Minibinder design against the small subunit of acetolactate synthase 2

An arginine on a target helix stood at one edge of the binding site, its positive charge next to a hydrophobic patch of leucine and methionine side chains. The target was the small subunit of acetolactate synthase 2 from Gammaproteobacteria, and the binder was a helical minibinder of 94 residues. All the structures and binding outcomes described here came from computational prediction, and none was measured.

Target sequence: MKHQLSIVANNRSAVLERILRVVRHRGFELTAMSMPQVSGSQIQLALSVCGEYPITQLNKQLDKLIDVTDVTVQKAHQDALNAGRAAV

Starting binder sequence: NKKKKKLIKKLKKLFKKFKKHQKEFKKDFEKVLKEVEEEEEEEEEEEEEKKILKIYKELMKAFKNAGSIIEFRGEAQRIFEKILRVLDELIELS

In silico complex, binder last:
């Protein structure tokens, strides 16, 4: 089963390694990665992972990491924002 | 120091191994590998701190510039995790 994750974290080399280690240790396979946003202080990661375990548990574990600010599981359809607040 | 030189050699080896696990090694990642190779061959140790940070920044830029997706397969993730550990150690030594 494939999942898409969006992670916001502090821009430190160690945080990326920890994120990927948690993904692997929780039994998910990383299939793809990109960084839509990179600044001097923060990075945004887009991860594609696959696994048979509940994605909510991975989300919870990633959210506990030091330097990780936000973890969001993307739905299969576009996260084109029901948030509709930016309706324009 | 000699520990930094050993780590840089390890980093080069890991990037080459990572490349072998890619169906297509993107140009942006070839640039990162080239910079690692230049750091290994450099005789002067001045500005090594700046070169290590440059390699890290170019790696992050490569993921951003790819615009979408760098594909991973089993062992490739473990190799990439090792790359990140070696980079972190080099940054700490700088």
């Amino acid at each position: 089963m494939k999942h898409q994750l969006s992670i916001v974290a502090n821009n430190r080399s160690a945080v990326l390694e920890r994120i990927l280690r948690v993904v692997r240790h929780r039994g998910f396979e990383l299939t793809a990665m990109s960084m839509p946003q990179v600044s001097g202080s923060q990075i945004q990661l887009a991860l594609s992972v696959c696994g048979e375990y509940p994605i909510t548990q991975l989300n919870k574990q990633l959210d506990k990491l030091i330097d990780v600010t936000d973890v969001t599981v993307q739905k299969a359809h576009q996260d084109a924002l029901n948030a509709g607040r930016a309706a324009v | 120091n000699k520990k930094k030189k050993k780590l840089i050699k390890k980093l080069k080896k890991l990037f080459k191994k990572f490349k072998k696990h890619q169906k297509e090694f993107k140009k942006d990642f070839e640039k990162v590998l080239k910079e690692v190779e230049e750091e290994e061959e450099e005789e002067e140790e001045e500005e090594e701190e700046k070169k290590i940070l440059k390699i890290y920044k170019e790696l992050m830029k490569a993921f951003k510039n790819a615009g979408s997706i760098i594909e991973f397969r089993g062992e490739a993730q473990r190799i990439f995790e090792k790359i990140l550990r070696v980079l972190d150690e080099l940054i700490e030594l700088s």

The arginine was target R24, which formed a salt bridge with binder E81 in the starting model. E81 belonged to the binder's fourth helix, which ran along target A14, L16, E17 and L20. The third helix reached target N11, S13, M35 and V38, and the loop between these helices lay against the target strand around L30 and M33. At each step a script edited the parent, meaning the best design so far, and the variant was compared with that parent.

The first step was Y56F, and the predicted change in binding was a large decrease. In the parent, Y56 on the binder's third helix hydrogen-bonded to target N11 and rested against S13. Phenylalanine keeps the ring but lacks the hydroxyl, so the loss of that bond was a likely cause. The variant could not be placed on the target with confidence, which left its contacts unknown. The starting design remained the parent.

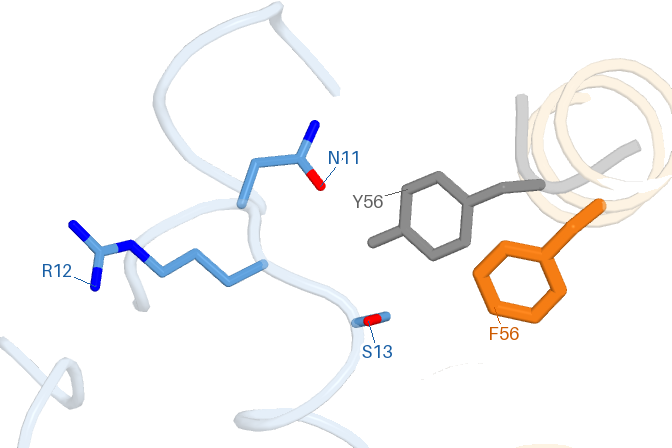
Y56F laid onto the parent's pose near target N11, R12 and S13, with the old side chain in gray, the new one in orange and target residues in blue. The close-ups each come from a single predicted structure, whose polar contacts are dashed; the text follows the consensus of the predictions, so the two can differ.

The second step combined F63L and D88S, which rendered the binder more potent in the prediction. On the third helix, F63 had lain against target M33 and M35, whereas the smaller leucine touched only M35. On the fourth, serine kept the hydrogen bond that D88 had made to target S13 and the contact with A14, and it also packed against S13. Elsewhere, binder M60 lost touch with target L16, binder I69 with A32, and binder I70 lost its backbone hydrogen bond to M33. Smaller side chains may have let the helices settle more comfortably, but neither edit could be credited alone. Both were carried forward in the new parent.

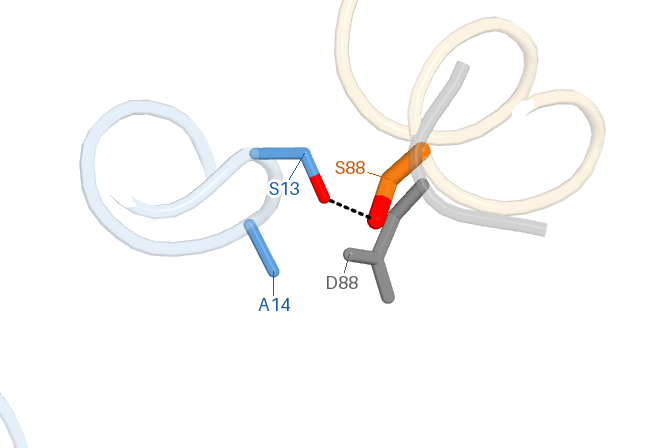
D88S beside target S13 and A14.

The third step, L63K, appeared to impair predicted binding severely. Binder L63 had packed against target M35, and the lysine variant yielded no reliable model of the complex. A charged amine is costly to bury beside a methionine, which probably made lysine a poor match for this hydrophobic patch. The edit was dropped.

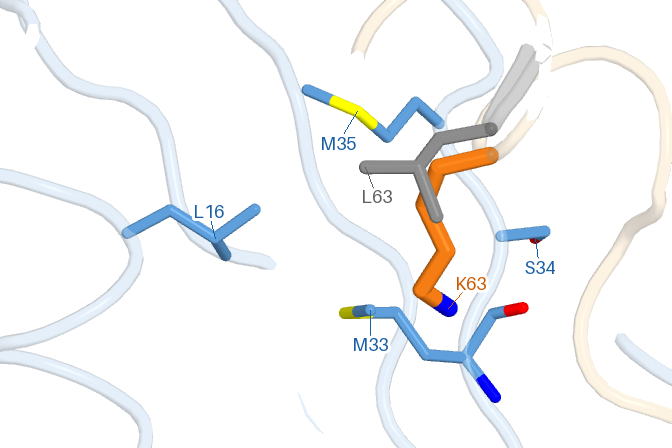
L63K laid onto the parent's pose, with target L16, M33, S34 and M35.

In the fourth step, the I70L variant showed improved predicted binding. Position 70 lay in the binder's connecting loop, and neither the parent's isoleucine nor the new leucine held a steady contact with the target. The gains came elsewhere, as binder K64 packed against target M35 and binder F80 against M33. Moving the side chain's branch point away from the backbone may have eased the loop into a better fit, an indirect effect at most. I70L joined F63L and D88S in the parent.

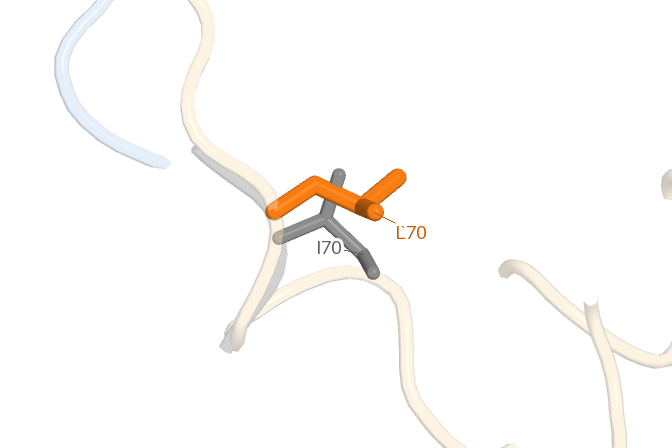
I70L, with no target residue near enough to be drawn.

The fifth step was E92R, and in comparison to the parent the variant showed a loss of predicted affinity. This position, near the end of the binder's fourth helix, made no lasting contact with the target as either glutamate or arginine. The contacts therefore did not explain the result, although a charge reversal can affect helix stability or longer-range electrostatics. E92 was retained.

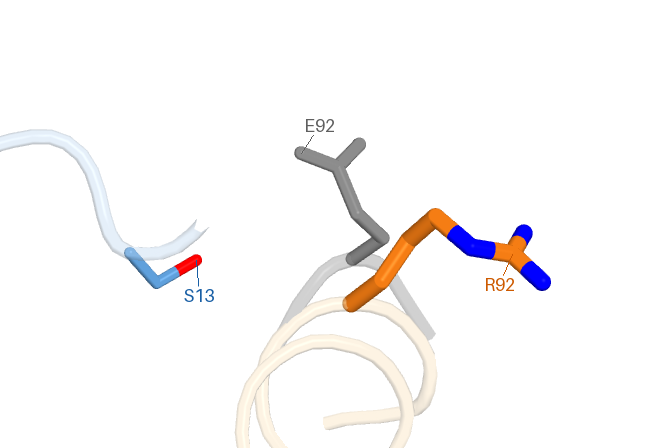
E92R with target S13.

After R78K in the sixth step, the binder was expected to bind more loosely. R78, on the binder's fourth helix, packed against target R24, and lysine did the same while keeping the positive charge. Arginine's broad, flat guanidinium group may have made the better surface against another arginine, but the contacts showed no clear difference. The parent stayed as it was.

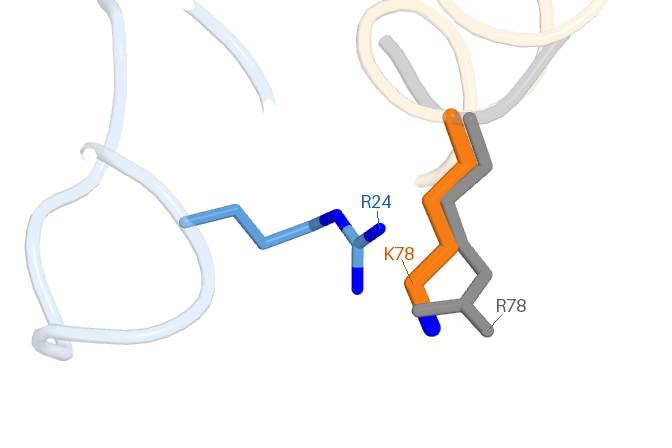
R78K beside target R24.

The seventh step tried Y56F on the current parent, and the computed change in binding was a large decrease. This time the contacts could be read. F56 still rested against target S13, but the hydrogen bond to N11 was gone, and added packing between binder E81 and target R24 did not compensate. Since the hydroxyl was the only chemical difference, it seemed to be an important anchor at this end of the site. Tyrosine was kept.

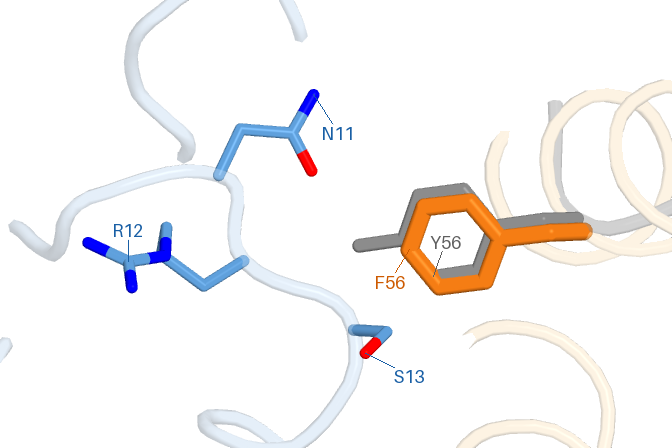
Y56F with target N11, R12 and S13.

The eighth step paired E81R with I91V, which rendered the binder much less potent in the model. Binder E81 had packed against target L20 and R21 and formed the salt bridge with R24. Arginine still touched L20 and packed against R24, but it put a positive charge where there had been an attracting negative one. Farther along the fourth helix, valine preserved the contact of I91 with target S13. Binder K64 also lost target M35, binder R73 lost E29, and binder Q77 lost its hydrogen bond to the backbone of L20. The charge reversal was the more plausible cause, though this pair could not establish that. Neither edit was kept.

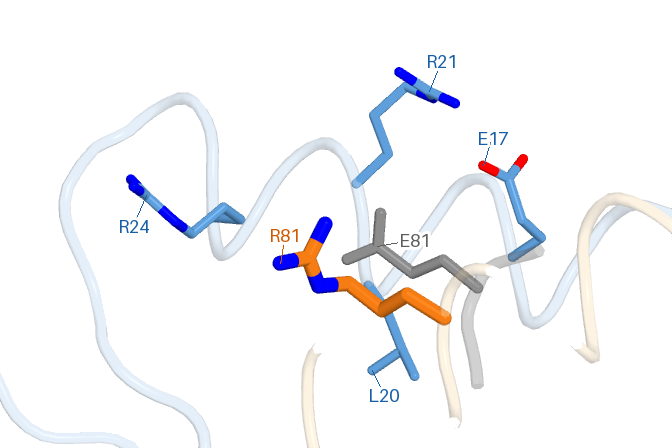
E81R among target E17, L20, R21 and R24.

The ninth step, G67N, appeared to weaken predicted binding greatly. G67, in the binder's connecting loop, had only grazed target M33. Asparagine brought a backbone hydrogen bond with target S34, but binder K64 came away from M35 and binder R73 from E29. Glycine allows tight turns and close approaches that are harder for other residues, so the new bond may have come at the price of a displaced loop. G67 stayed in the parent.

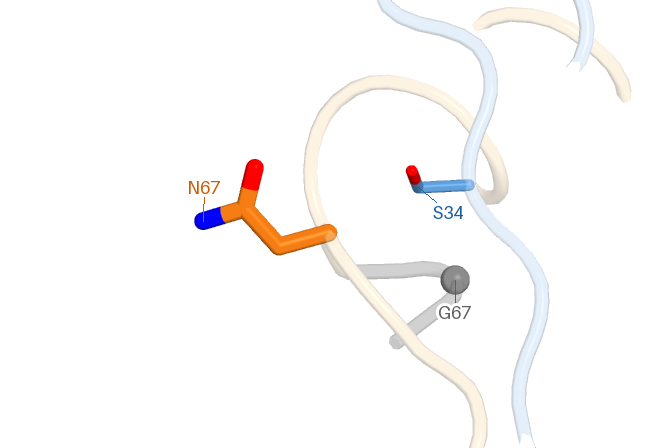
G67N near target S34, with the parent laid onto the variant's pose.

In the tenth step, the variant with L63A and R78H showed sharply reduced predicted binding. Binder L63 by then packed against both target M33 and M35. Alanine kept only M35, to which it added a backbone hydrogen bond, and histidine at binder position 78 scarcely reached target R24. The loop's backbone bonds also shifted: binder L70 paired with target M33 in place of S68, and binder F72 paired with T31. Binder R73 lost target E29, and binder S88 lost its packing on S13. The new backbone bonds apparently could not replace the lost packing, but the blame could not be divided between the edits. Both were discarded.

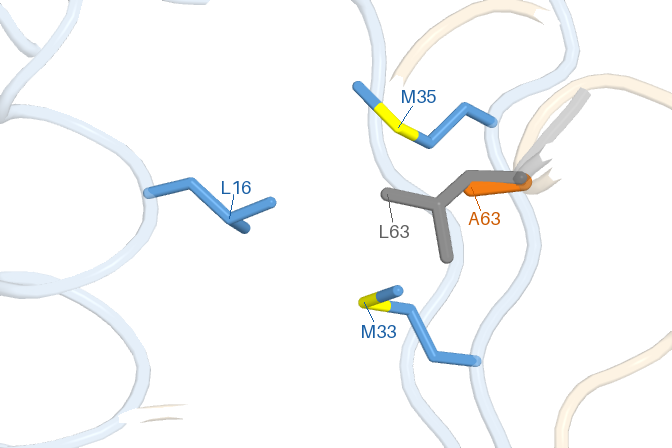
L63A with target L16, M33 and M35.

The eleventh step combined I52F and Y56F, and relative to the parent the binder showed a large loss of modelled affinity. Position 52 on the third helix had no steady target contact with either side chain, while F56 again touched target S13 without bonding to N11. Binder E81 gained packing against target R24, but binder K64 lost M35, and binder S68 and Q77 lost their hydrogen bonds to the backbones of M33 and L20. Y56F alone had done comparable harm, so little could be inferred about I52F except that it offered no rescue. The parent was unchanged.

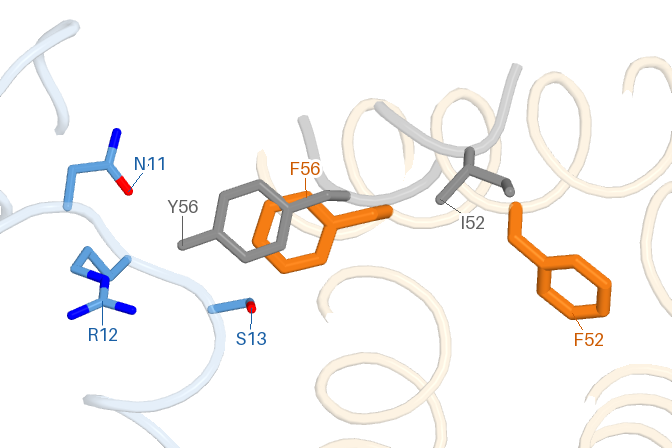
Y56F and I52F, with target N11, R12 and S13.

After M60F and F80Q in the twelfth step, the binder was predicted to bind far more loosely. In the parent, M60 on the third helix lay against target M35, and F80 on the fourth covered target L20 and M33. The variant had no dependable placement on the target. A rigid ring might have crowded the space that suited a flexible methionine, and polar glutamine was an unlikely substitute for phenylalanine on a hydrophobic surface. Either or both could have been responsible, and neither was carried forward.

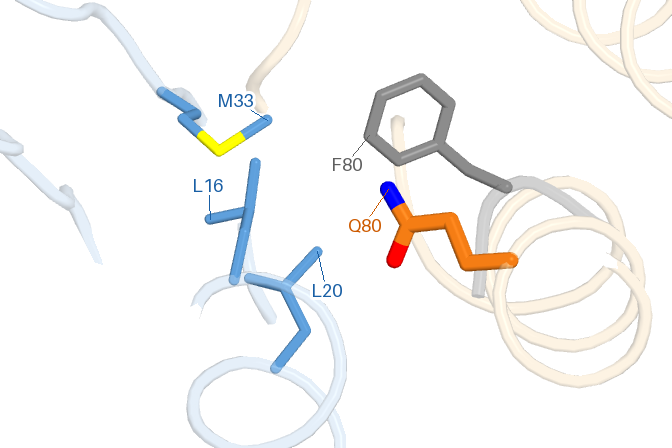
F80Q laid onto the parent's pose, with target L16, L20 and M33.

The thirteenth step was S88A, for which the predicted change in binding was essentially none. Alanine gave up the hydrogen bond from binder S88 to target S13 but still packed against S13 and A14. Unlike the hydroxyl of Y56, this one seemed dispensable, perhaps because a small side chain that fitted closely was enough, or because alanine's preference for helices offset the lost bond. With no clear gain, the parent kept serine.

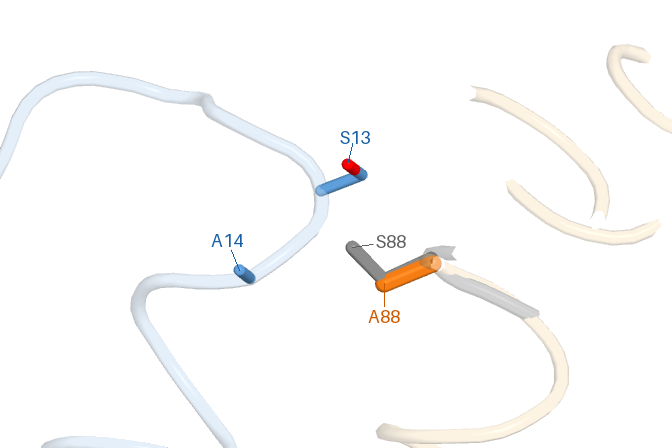
S88A beside target S13 and A14.

The fourteenth step, E81K, rendered the binder far less potent by prediction. Lysine lost the glutamate's salt bridge with target R24 and its packing against L20 and R21, and it left a positive charge close to R24. Binder Q77 gained a hydrogen bond to the backbone of target L30, and binder L70 took over from S68 in pairing with M33, while the contacts of binder K64 with M35 and binder R73 with E29 disappeared. This single edit agreed with the earlier arginine variant in suggesting that position 81 needed to complement the charge of R24. E81 was retained.

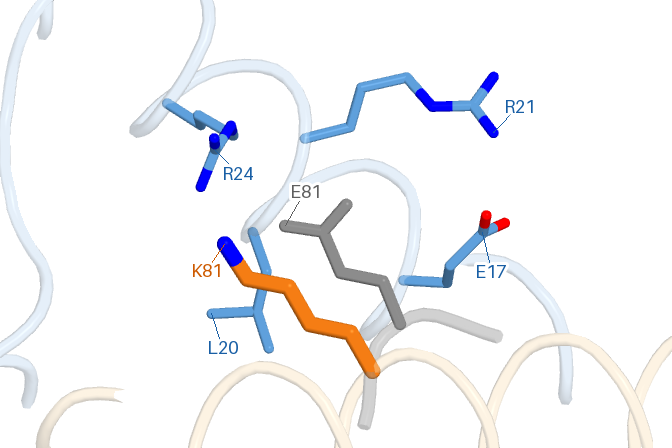
E81K among target E17, L20, R21 and R24.

The fifteenth step, R85A, appeared to impair binding in the model. R85, on the binder's fourth helix, packed against target E17 but also sat near the like charge of target R21. Alanine removed that potential repulsion and still touched E17. The arginine's longer reach and its attraction to the glutamate may have been worth more than the repulsion cost. The edit was not kept.

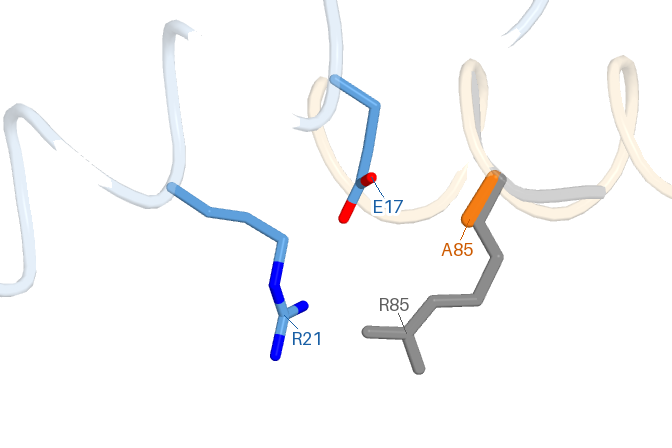
R85A with target E17 and R21.

In the sixteenth step, the variant carrying Y56F and K64A showed greatly reduced predicted binding. F56 once more touched target S13 without the bond to N11. On the same helix, binder K64 had lain across target M35 and V38, whereas alanine reached only V38, and binder R73 also lost its contact with E29. The missing tyrosine hydroxyl could account for a loss of this size, so the effect of K64A remained uncertain. Both edits were dropped.

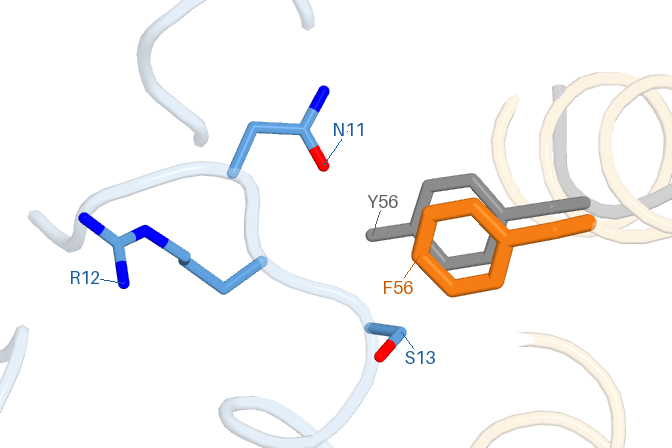
Y56F near target N11, R12 and S13.

The best design overall was the parent established in the fourth step, carrying F63L, I70L and D88S. Its predicted binding was far better than that of the starting design, and its interface was modelled with confidence.

Final binder sequence: NKKKKKLIKKLKKLFKKFKKHQKEFKKDFEKVLKEVEEEEEEEEEEEEEKKILKIYKELMKALKNAGSILEFRGEAQRIFEKILRVLSELIELS

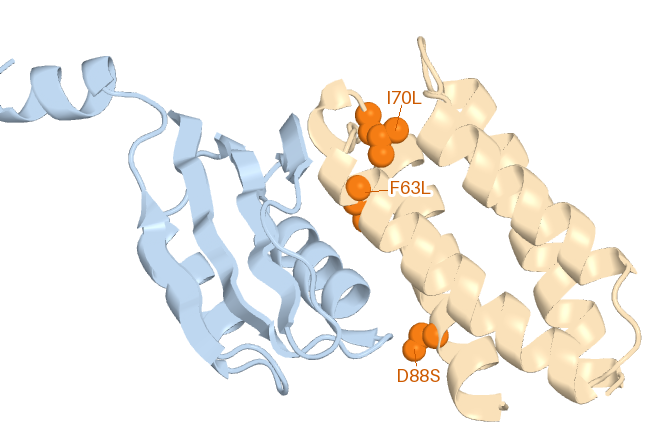
The whole final complex, with the target in pale blue, the binder in pale orange and the side chains that differ from the start as orange spheres.

The predictions favored a binder with a hydrophobic centre and a polar anchor at each end. One anchor was tyrosine at binder position 56, offering its hydroxyl to target N11, and the other was glutamate at 81, facing target R24. Between them, binder M60, L63, F72, F80 and L84 covered target L16, L20, L30, M33 and M35, although most of these binder residues were never tested singly. Around this centre, the predictions preferred arginine at 78 against target R24 and at 85 against E17, glutamate at 92, and glycine at 67 and leucine at 70 in the loop. A small residue, serine or alanine, served at 88 beside target S13 and A14. The changes to avoid were removing the hydroxyl at 56, putting a positive charge at 81 or in the hydrophobic patch at 63, and giving up the loop glycine, even in exchange for a new hydrogen bond.